Side-chain changes in a nanobody directed at a SnoaL-like domain-containing protein

The starting design was a 122-residue nanobody, modelled with its framework and CDR2 lying against a helix of a SnoaL-like domain-containing protein. Its CDR3 loop reached past that helix into a group of aromatic and methionine side chains.

Target sequence: MVDDQVSRNLKGMDDLDFTGWNRADWDGVFAHHHTDDVLVDWKGQPPTRGVREHIDAMKAYVASVGGTPPQITSHPIAFGSGEWTCVIGEFEGGGRMVTVAKWHDGAIAEEYIWA

Starting design: AVQLQASGGGFVQPGGSLRLSCAASGFDISEYSAGWFRQAPGKEREFVSYIRGADGTLYYEDSVKGRFTISRDNSKNTVYLQMNSLRAEDTATYYCAALKLGRGPFDFKLYWGQGTQVTVSS

In silico complex, binder last:
Amino acid sequence: MVDDQVSRNLKGMDDLDFTGWNRADWDGVFAHHHTDDVLVDWKGQPPTRGVREHIDAMKAYVASVGGTPPQITSHPIAFGSGEWTCVIGEFEGGGRMVTVAKWHDGAIAEEYIWA
Amino acid sequence: AVQLQASGGGFVQPGGSLRLSCAASGFDISEYSAGWFRQAPGKEREFVSYIRGADGTLYYEDSVKGRFTISRDNSKNTVYLQMNSLRAEDTATYYCAALKLGRGPFDFKLYWGQGTQVTVSS
Repeated sequence: MVDDQVSRNLKGMDDLDFTGWNRADWDGVFAHHHTDDVLVDWKGQPPTRGVREHIDAMKAYVASVGGTPPQITSHPIAFGSGEWTCVIGEFEGGGRMVTVAKWHDGAIAEEYIWA
Repeated sequence: AVQLQASGGGFVQPGGSLRLSCAASGFDISEYSAGWFRQAPGKEREFVSYIRGADGTLYYEDSVKGRFTISRDNSKNTVYLQMNSLRAEDTATYYCAALKLGRGPFDFKLYWGQGTQVTVSS
């Protein structure tokens, strides 16, 4: 069923953000939810290709903000259709981002981020 | 075009020194946080040192504190890493990065330079 695939992928987004990102578990949970060749496109800057390149960018960002990832506290809007999910993440202290992801076999193959 | 050019790597014996340079073109490095990451073969890229653009605060990874000094020369649009008392475990490809933060969480621009090899061996 379409709901089963979307439900699994939305649970994957929760795990990616609330465990992988929030705890900086780069080689564990964070890497696990991306394909090796993942495309990550932050609107407004050049995209990265590859889970290693994505992790390297996240490490550089986390260093620039003092060594602790800005914490994502909730996904107040989360839905999907087919292989796609759309999630709004809210940060502790304010701020939001929108993540649109295309999944392949339970891992993100394409990720589009507006923050 | 925006570029970061890293240079200054080489071969050095344990206890020796090297100075890495990261020259920026196409943007003003003083508006960016900038610094150095390194990647040893088979290992993940890791933070080494950073200068925060907004206030000039210096950050160092614990294993390099007291041995490495990061600095910036705004007139040359360049960030430097002075590496003293080098050890075998400092062997890695060193990458410079520049990052400008936006107004909110996860709002940033990031540029990487090409790597420069540092090899510490007797």

All structures and outcomes were computed predictions, and none was measured. Residues are numbered sequentially along each chain rather than by an antibody scheme. Each step was made on the best design so far and compared with it.

Step 1 combined L101P and P105I in CDR3, where Leu101 had rested against target Tyr61 and Val65, and Pro105 against target Phe91. Judged against the starting design, the pair diminished predicted binding and was dropped. Ile105 added target Pro70, but Pro101 kept no stable contact, and binder Leu110 lost its backbone hydrogen bond to target Gln45. Proline may have both removed packing and distorted the loop.

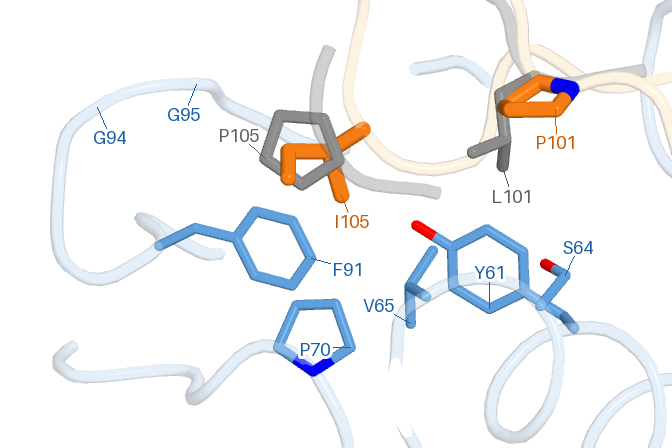
L101P and P105I, with old side chains gray, new ones orange and target residues, including Tyr61, Val65, Pro70 and Phe91, blue. Here and below, any dashes link polar atoms that lie close in one sampled model; a bond that most other predictions lack is treated as absent in the text.

Step 2 paired P105I with F106L. Binder Pro105 had touched target Phe91, while Phe106 had sat among target Trp21, Trp42, Met58, Tyr61, Phe91, Met97 and Ile113. The computed verdict was a gain, and both changes were carried forward. Ile105 added target Pro70 and Gly95, and Leu106 kept most of the hydrophobic pocket and a backbone hydrogen bond to target Tyr61. The loop may have fitted better, though neither change could be credited alone.

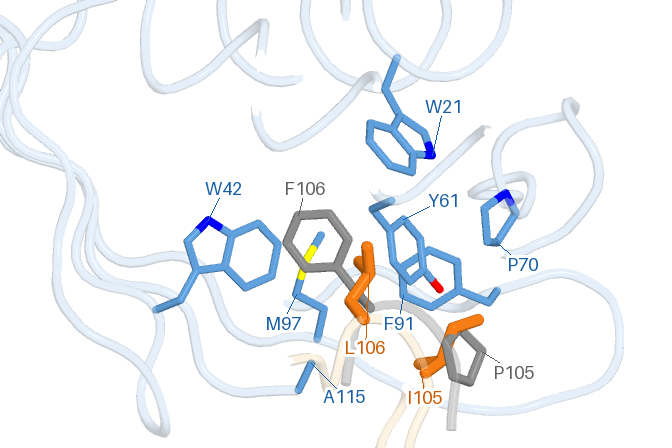
P105I and F106L among target Trp21, Trp42, Tyr61, Pro70 and Phe91.

Step 3 introduced L101F and L106K, replacing the leucine beside target Tyr61 and Val65 and the leucine in the pocket. This variant was predicted to bind far worse and was discarded. It could not be placed reliably on the target, plausibly because burying a charged lysine among nonpolar side chains is costly.

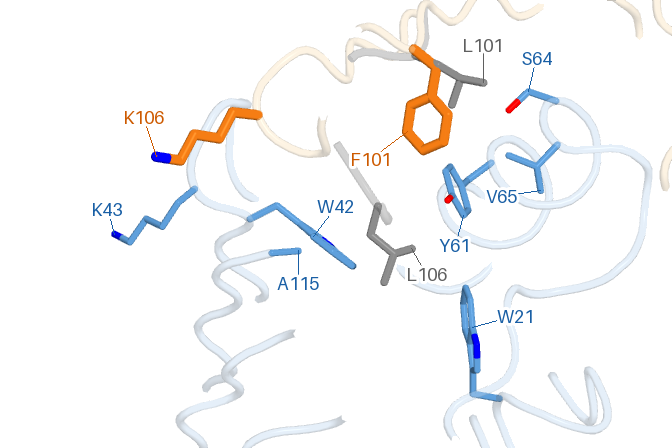
L101F and L106K overlaid on the earlier design's pose, near target Trp21, Trp42, Tyr61 and Val65.

Step 4 made Y50S and L101V. In CDR2, Tyr50 had covered target Ala63 and Ser64, while Leu101 had met Tyr61 and Val65 on the same target helix. In silico, the pair sharply lowered affinity and was not kept. No dependable binding arrangement emerged; the shorter side chains may have left the helix poorly covered.

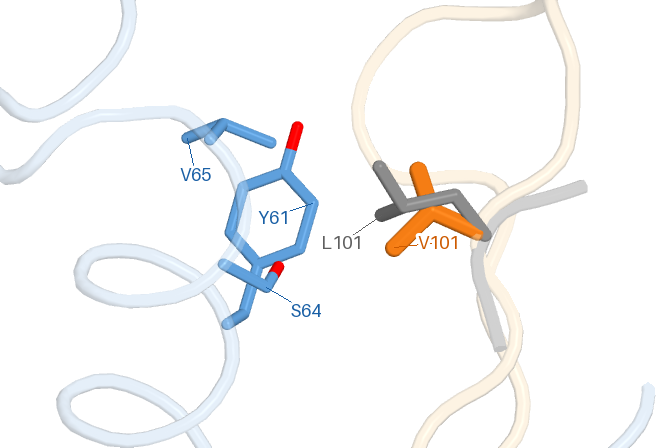
L101V beside target Tyr61, Ser64 and Val65.

Step 5 combined R52H in CDR2 with F108N in CDR3. Binder Arg52 had grazed target Ser64, Val65 and Gly66, and Phe108 had pressed against target Gln45, Met58 and Tyr61. Predicted binding strength shrank greatly, and the variant was set aside. Its position on the target became uncertain, possibly because a small polar amide could not replace the ring's packing.

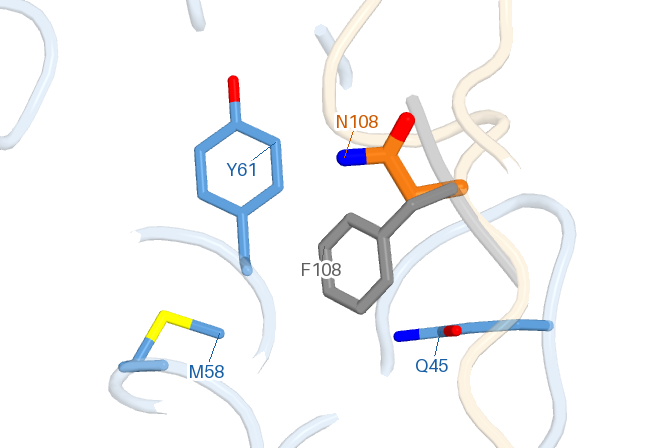
F108N overlaid on the earlier design's pose, with target Gln45, Met58 and Tyr61.

Step 6 tried F108S alone, replacing the same ring beside target Gln45, Met58 and Tyr61. Binding dropped steeply, per the model, and Phe108 stayed. The complex again lacked a well-defined arrangement. Since this change sufficed by itself, the phenylalanine probably served as a hydrophobic anchor.

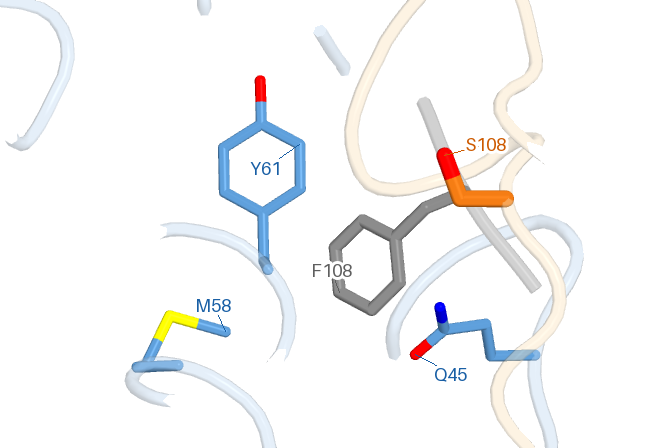
F108S beside target Gln45, Met58 and Tyr61.

Step 7 joined S33Y in CDR1 to L106A. Binder Ser33 had only brushed target Ser64, whereas Leu106 had occupied the pocket. Judged against the best design so far, the pair greatly diminished predicted binding and was dropped. No convincing placement was found. Alanine probably left the pocket underfilled, although the bulky tyrosine may also have interfered.

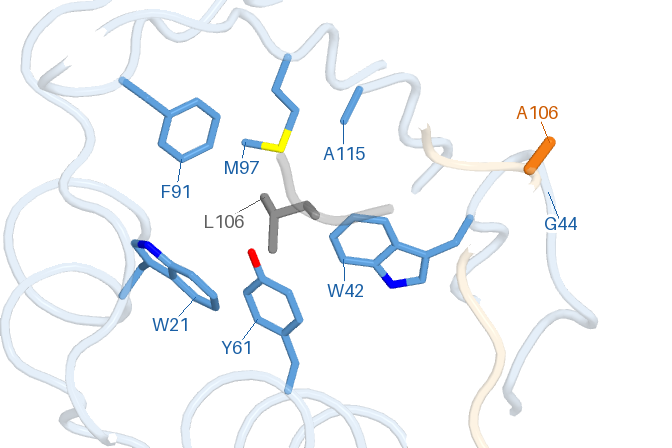
L106A overlaid on the earlier design's pose, among target Trp21, Trp42, Tyr61, Phe91 and Met97.

Step 8 made the single CDR2 change Y59T, where the tyrosine had marginal contact with target Gly66. The predicted result was a gain, and the change joined Ile105 and Leu106 in the best design so far. Thr59 had no persistent contact with the target, so the contacts did not explain the improvement.

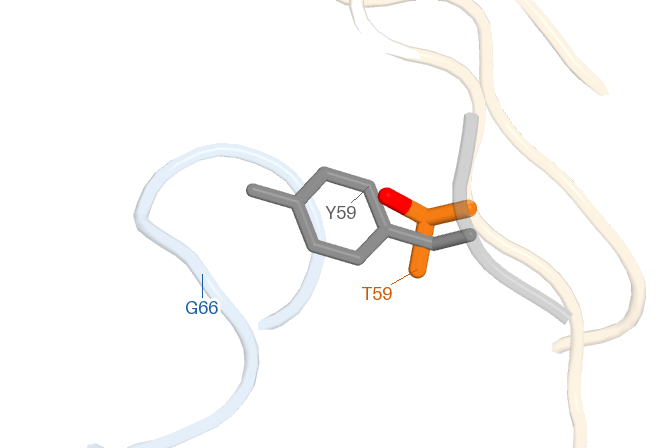
Y59T near target Gly66.

Step 9 combined Y50F and L101W. Binder Tyr50 had hydrogen-bonded to the backbone of target Ala60, and Leu101 had lain against target Tyr61 and Val65. The variant was expected to bind far worse and was discarded. Phe50 still covered target Ala63 and Ser64 but lost the hydrogen bond, while Trp101 gained one to Ser64. The missing hydroxyl or the bulk of tryptophan may have outweighed that addition.

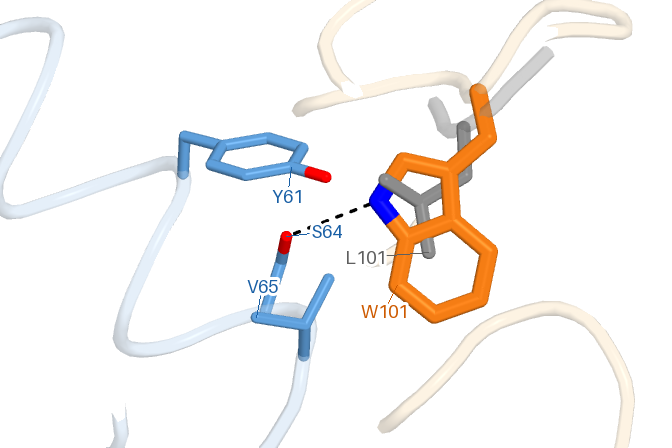
L101W beside target Tyr61, Ser64 and Val65.

Step 10 paired L106F in the pocket with K109R, whose CDR3 lysine had skimmed target Gly44 and Gln45. In silico, affinity was essentially unaltered, and the pair was not adopted. Phe106 touched the same residues as the leucine, and Arg109 hydrogen-bonded to the backbone of target Gly44. Binder Leu110 lost its bond to target Gln45, however, and Ile105 left target Gly95, so gains and losses may have cancelled.

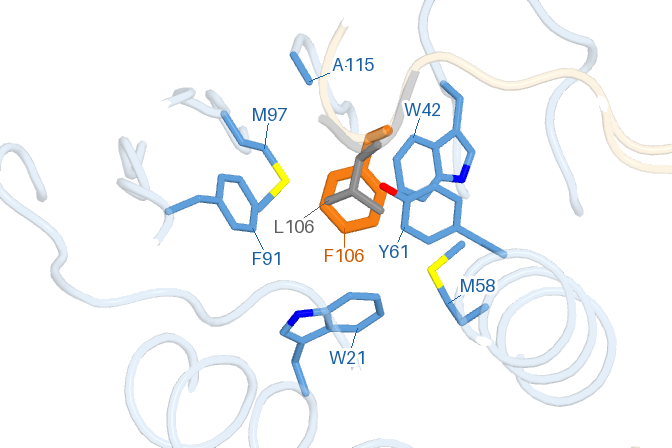
L106F among target Trp21, Trp42, Tyr61, Phe91 and Met97.

Step 11 made L101S alone, at the leucine adjoining target Tyr61 and Val65. Modelled binding strength shrank, and leucine was retained. Ser101 only grazed target Ser64, and binder Ile105 lost contact with target Gly95. Serine was probably too small and polar to cover this nonpolar patch of the helix.

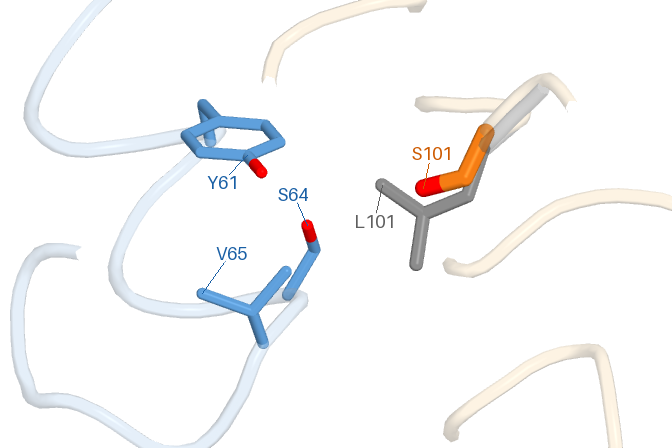
L101S with target Tyr61, Ser64 and Val65.

Step 12 tried F108G, at the ring lying against target Trp42, Gln45, Met58 and Tyr61. Binding fell sharply in the model, and the change was rejected. The nanobody had no reliable docked position. Glycine offers no side chain for packing and may also have loosened the loop.

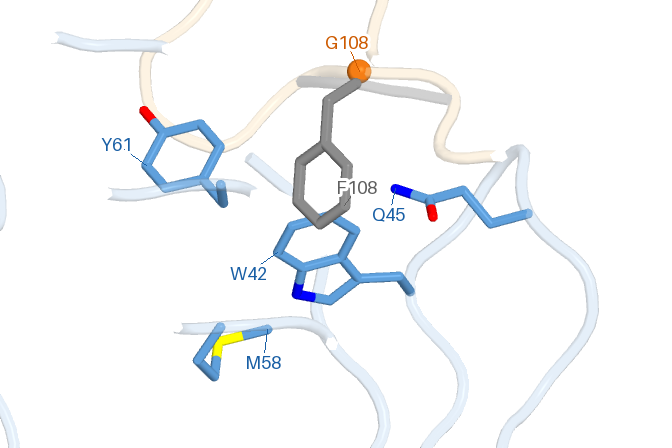
F108G with target Trp42, Gln45, Met58 and Tyr61.

Step 13 combined S33D with I105P, a return to the starting proline. Binder Ser33 had lightly touched target Ser64, and Ile105 had met target Pro70, Phe91 and Gly95. Against the best design so far, the pair conferred improved predicted binding, and both changes were carried forward. Asp33 lay against Ser64 and hydrogen-bonded to it, while Pro105 kept Pro70 and Phe91. The new bond or a stiffer loop could have helped, but the two were not separated.

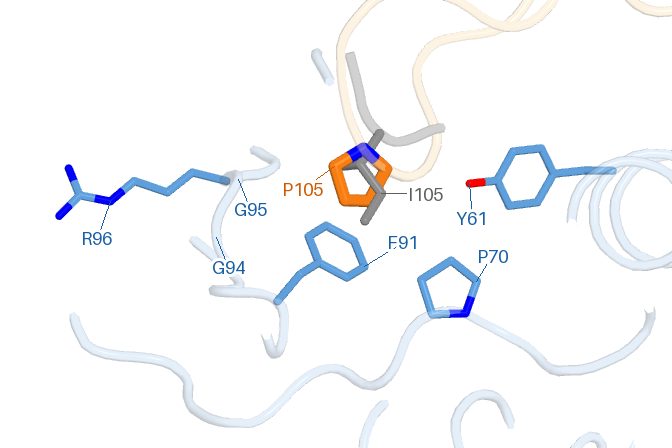
I105P near target Tyr61, Pro70, Phe91 and Gly95.

Step 14 introduced L99Y and K109Q in CDR3. Binder Leu99 had sat against target Ala60 and Tyr61, and Lys109 at the fringe of target Gly44 and Gln45. The computed verdict was a large loss, and neither change was kept. The binding geometry was unresolved; tyrosine may have been too large for the space against the helix.

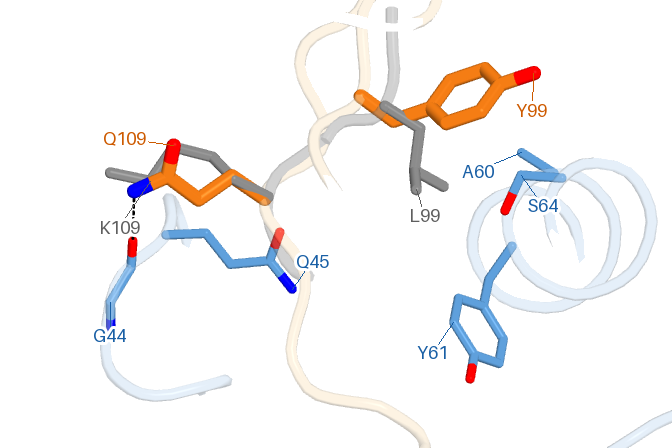
L99Y and K109Q with target Gly44, Gln45, Ala60 and Tyr61.

Step 15 made P105F and K109P. Binder Pro105 had contacted target Pro70 and Phe91, while Lys109 had brushed target Gly44 and Gln45. The variant was predicted to bind far worse and was dropped. It could not be positioned with confidence. A bulky ring at 105 or a constrained backbone at 109 might have displaced the hydrophobic residues between them.

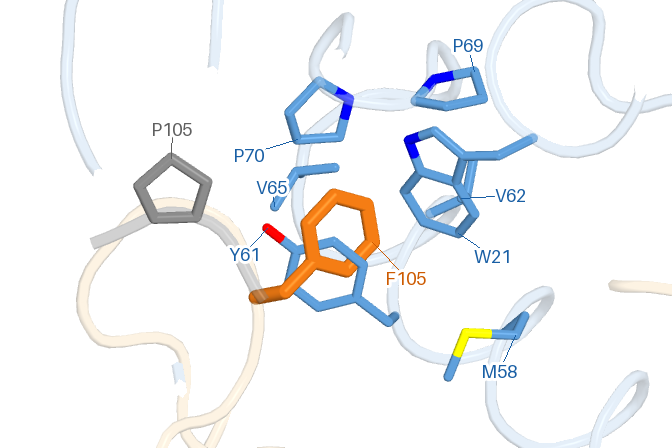
P105F overlaid on the earlier design's pose, near target Trp21, Tyr61, Val65 and Pro70.

Step 16 changed that same lysine near target Gly44 and Gln45 by itself, as K109T. In silico, affinity stayed about the same, and lysine remained. Thr109 touched those residues just as lightly, and binder Phe108 regained target Gln45. The lysine's length and charge therefore seemed to contribute little.

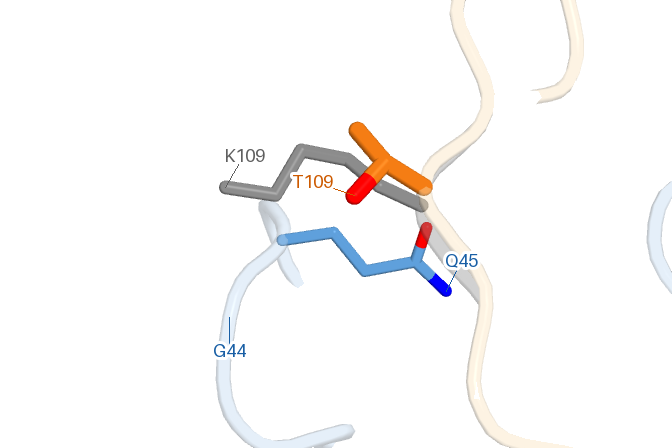
K109T beside target Gly44 and Gln45.

Step 17 paired Y50L with L106I, replacing the tyrosine on target Ala60, Ala63 and Ser64 and the leucine in the pocket. Predicted binding strength declined, and the pair was set aside. Leu50 retained only Ser64. Ile106 traded packing against target Trp42 for Met58, and binder Leu110 lost its bond to target Gln45. Reduced helix coverage or different branching in the pocket could have been responsible.

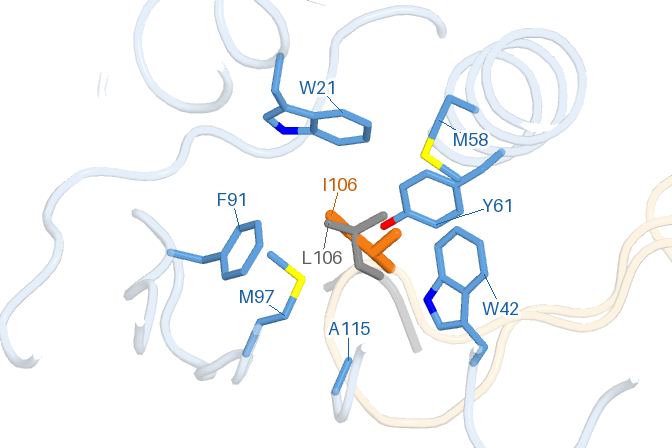
L106I among target Trp21, Trp42, Met58, Tyr61 and Phe91.

Step 18 tried Y50P alone, where the tyrosine had bonded to the backbone of target Ala60 and covered Ala63 and Ser64. Modelled binding dropped steeply, and Tyr50 stayed. Pro50 made no lasting contact, binder Asp33 lost its bond to target Ser64, and framework Phe37 left target Lys59. New contacts appeared in CDR3, suggesting that proline shifted the nanobody's seating as well as removing the ring.

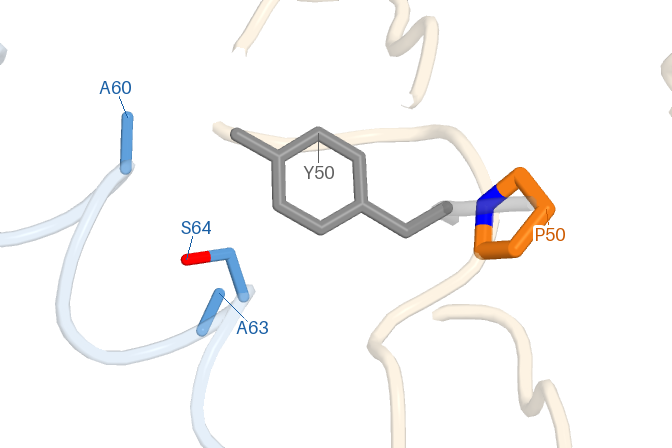
Y50P beside target Ala60, Ala63 and Ser64.

Step 19 combined D107S and F108L in CDR3. Binder Asp107 had rested on target Ala115, and Phe108 on target Trp42, Met58 and Tyr61. Judged against the best design so far, the pair greatly diminished predicted binding and was discarded. Ser107 scarcely reached Ala115, and Leu108 gained target Gln45 but lost Met58. Leucine may have been an inadequate substitute for the ring, though losing the aspartate could also have mattered.

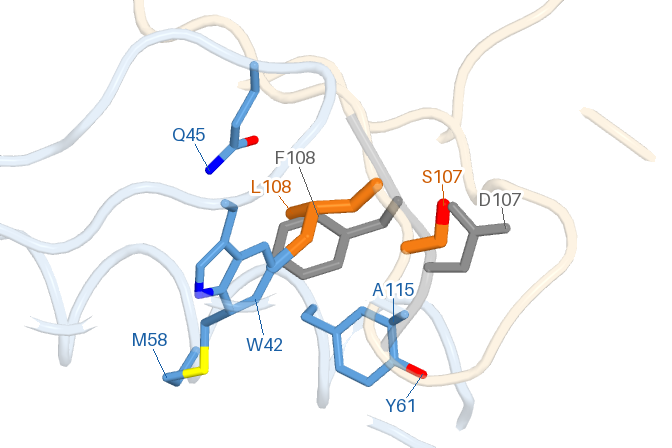
D107S and F108L with target Trp42, Gln45, Met58, Tyr61 and Ala115.

The best design overall came from step 13 and differed from the start by S33D, Y59T and F106L. It was predicted to bind far better than the starting design, with a confidently modelled interface.

Final design: AVQLQASGGGFVQPGGSLRLSCAASGFDISEYDAGWFRQAPGKEREFVSYIRGADGTLTYEDSVKGRFTISRDNSKNTVYLQMNSLRAEDTATYYCAALKLGRGPLDFKLYWGQGTQVTVSS

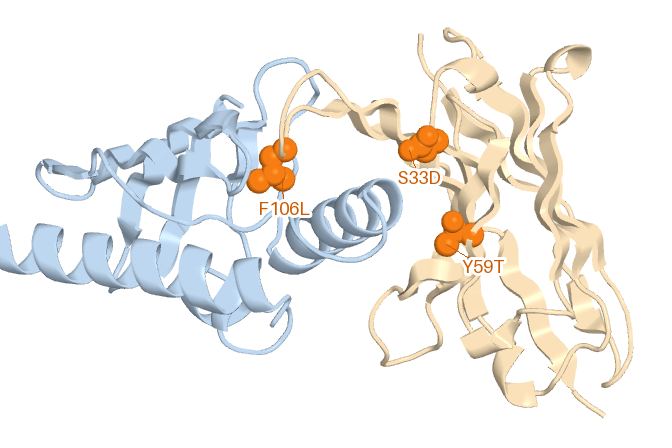
The whole final complex, with the target pale blue, the binder pale orange and the side chains that differ from the start as orange spheres.

The predictions favored a binder that filled the target's hydrophobic pocket with CDR3 while covering the adjacent helix. At binder position 106 this meant leucine or phenylalanine, and at 108 phenylalanine, with proline or isoleucine at 105. Along the helix they favored leucines at 99 and 101 and tyrosine at 50, which supplied both a ring and a hydrogen bond. Aspartate at 33 offered a partner for target Ser64, threonine was preferred to tyrosine at 59, and position 109 accepted lysine or threonine. Framework Glu44 and Arg45 formed salt bridges to target Arg52 and Asp56, respectively, and framework Phe37, Phe47 and Trp112 lined the helix, but these were never varied.

The clearest things to avoid, on these predictions, were serine or glycine at binder position 108, serine at 101 and proline at 50. Paired changes also argued, less directly, against a charged or very small residue at 106 and against large aromatic side chains at 99, 101 and 105.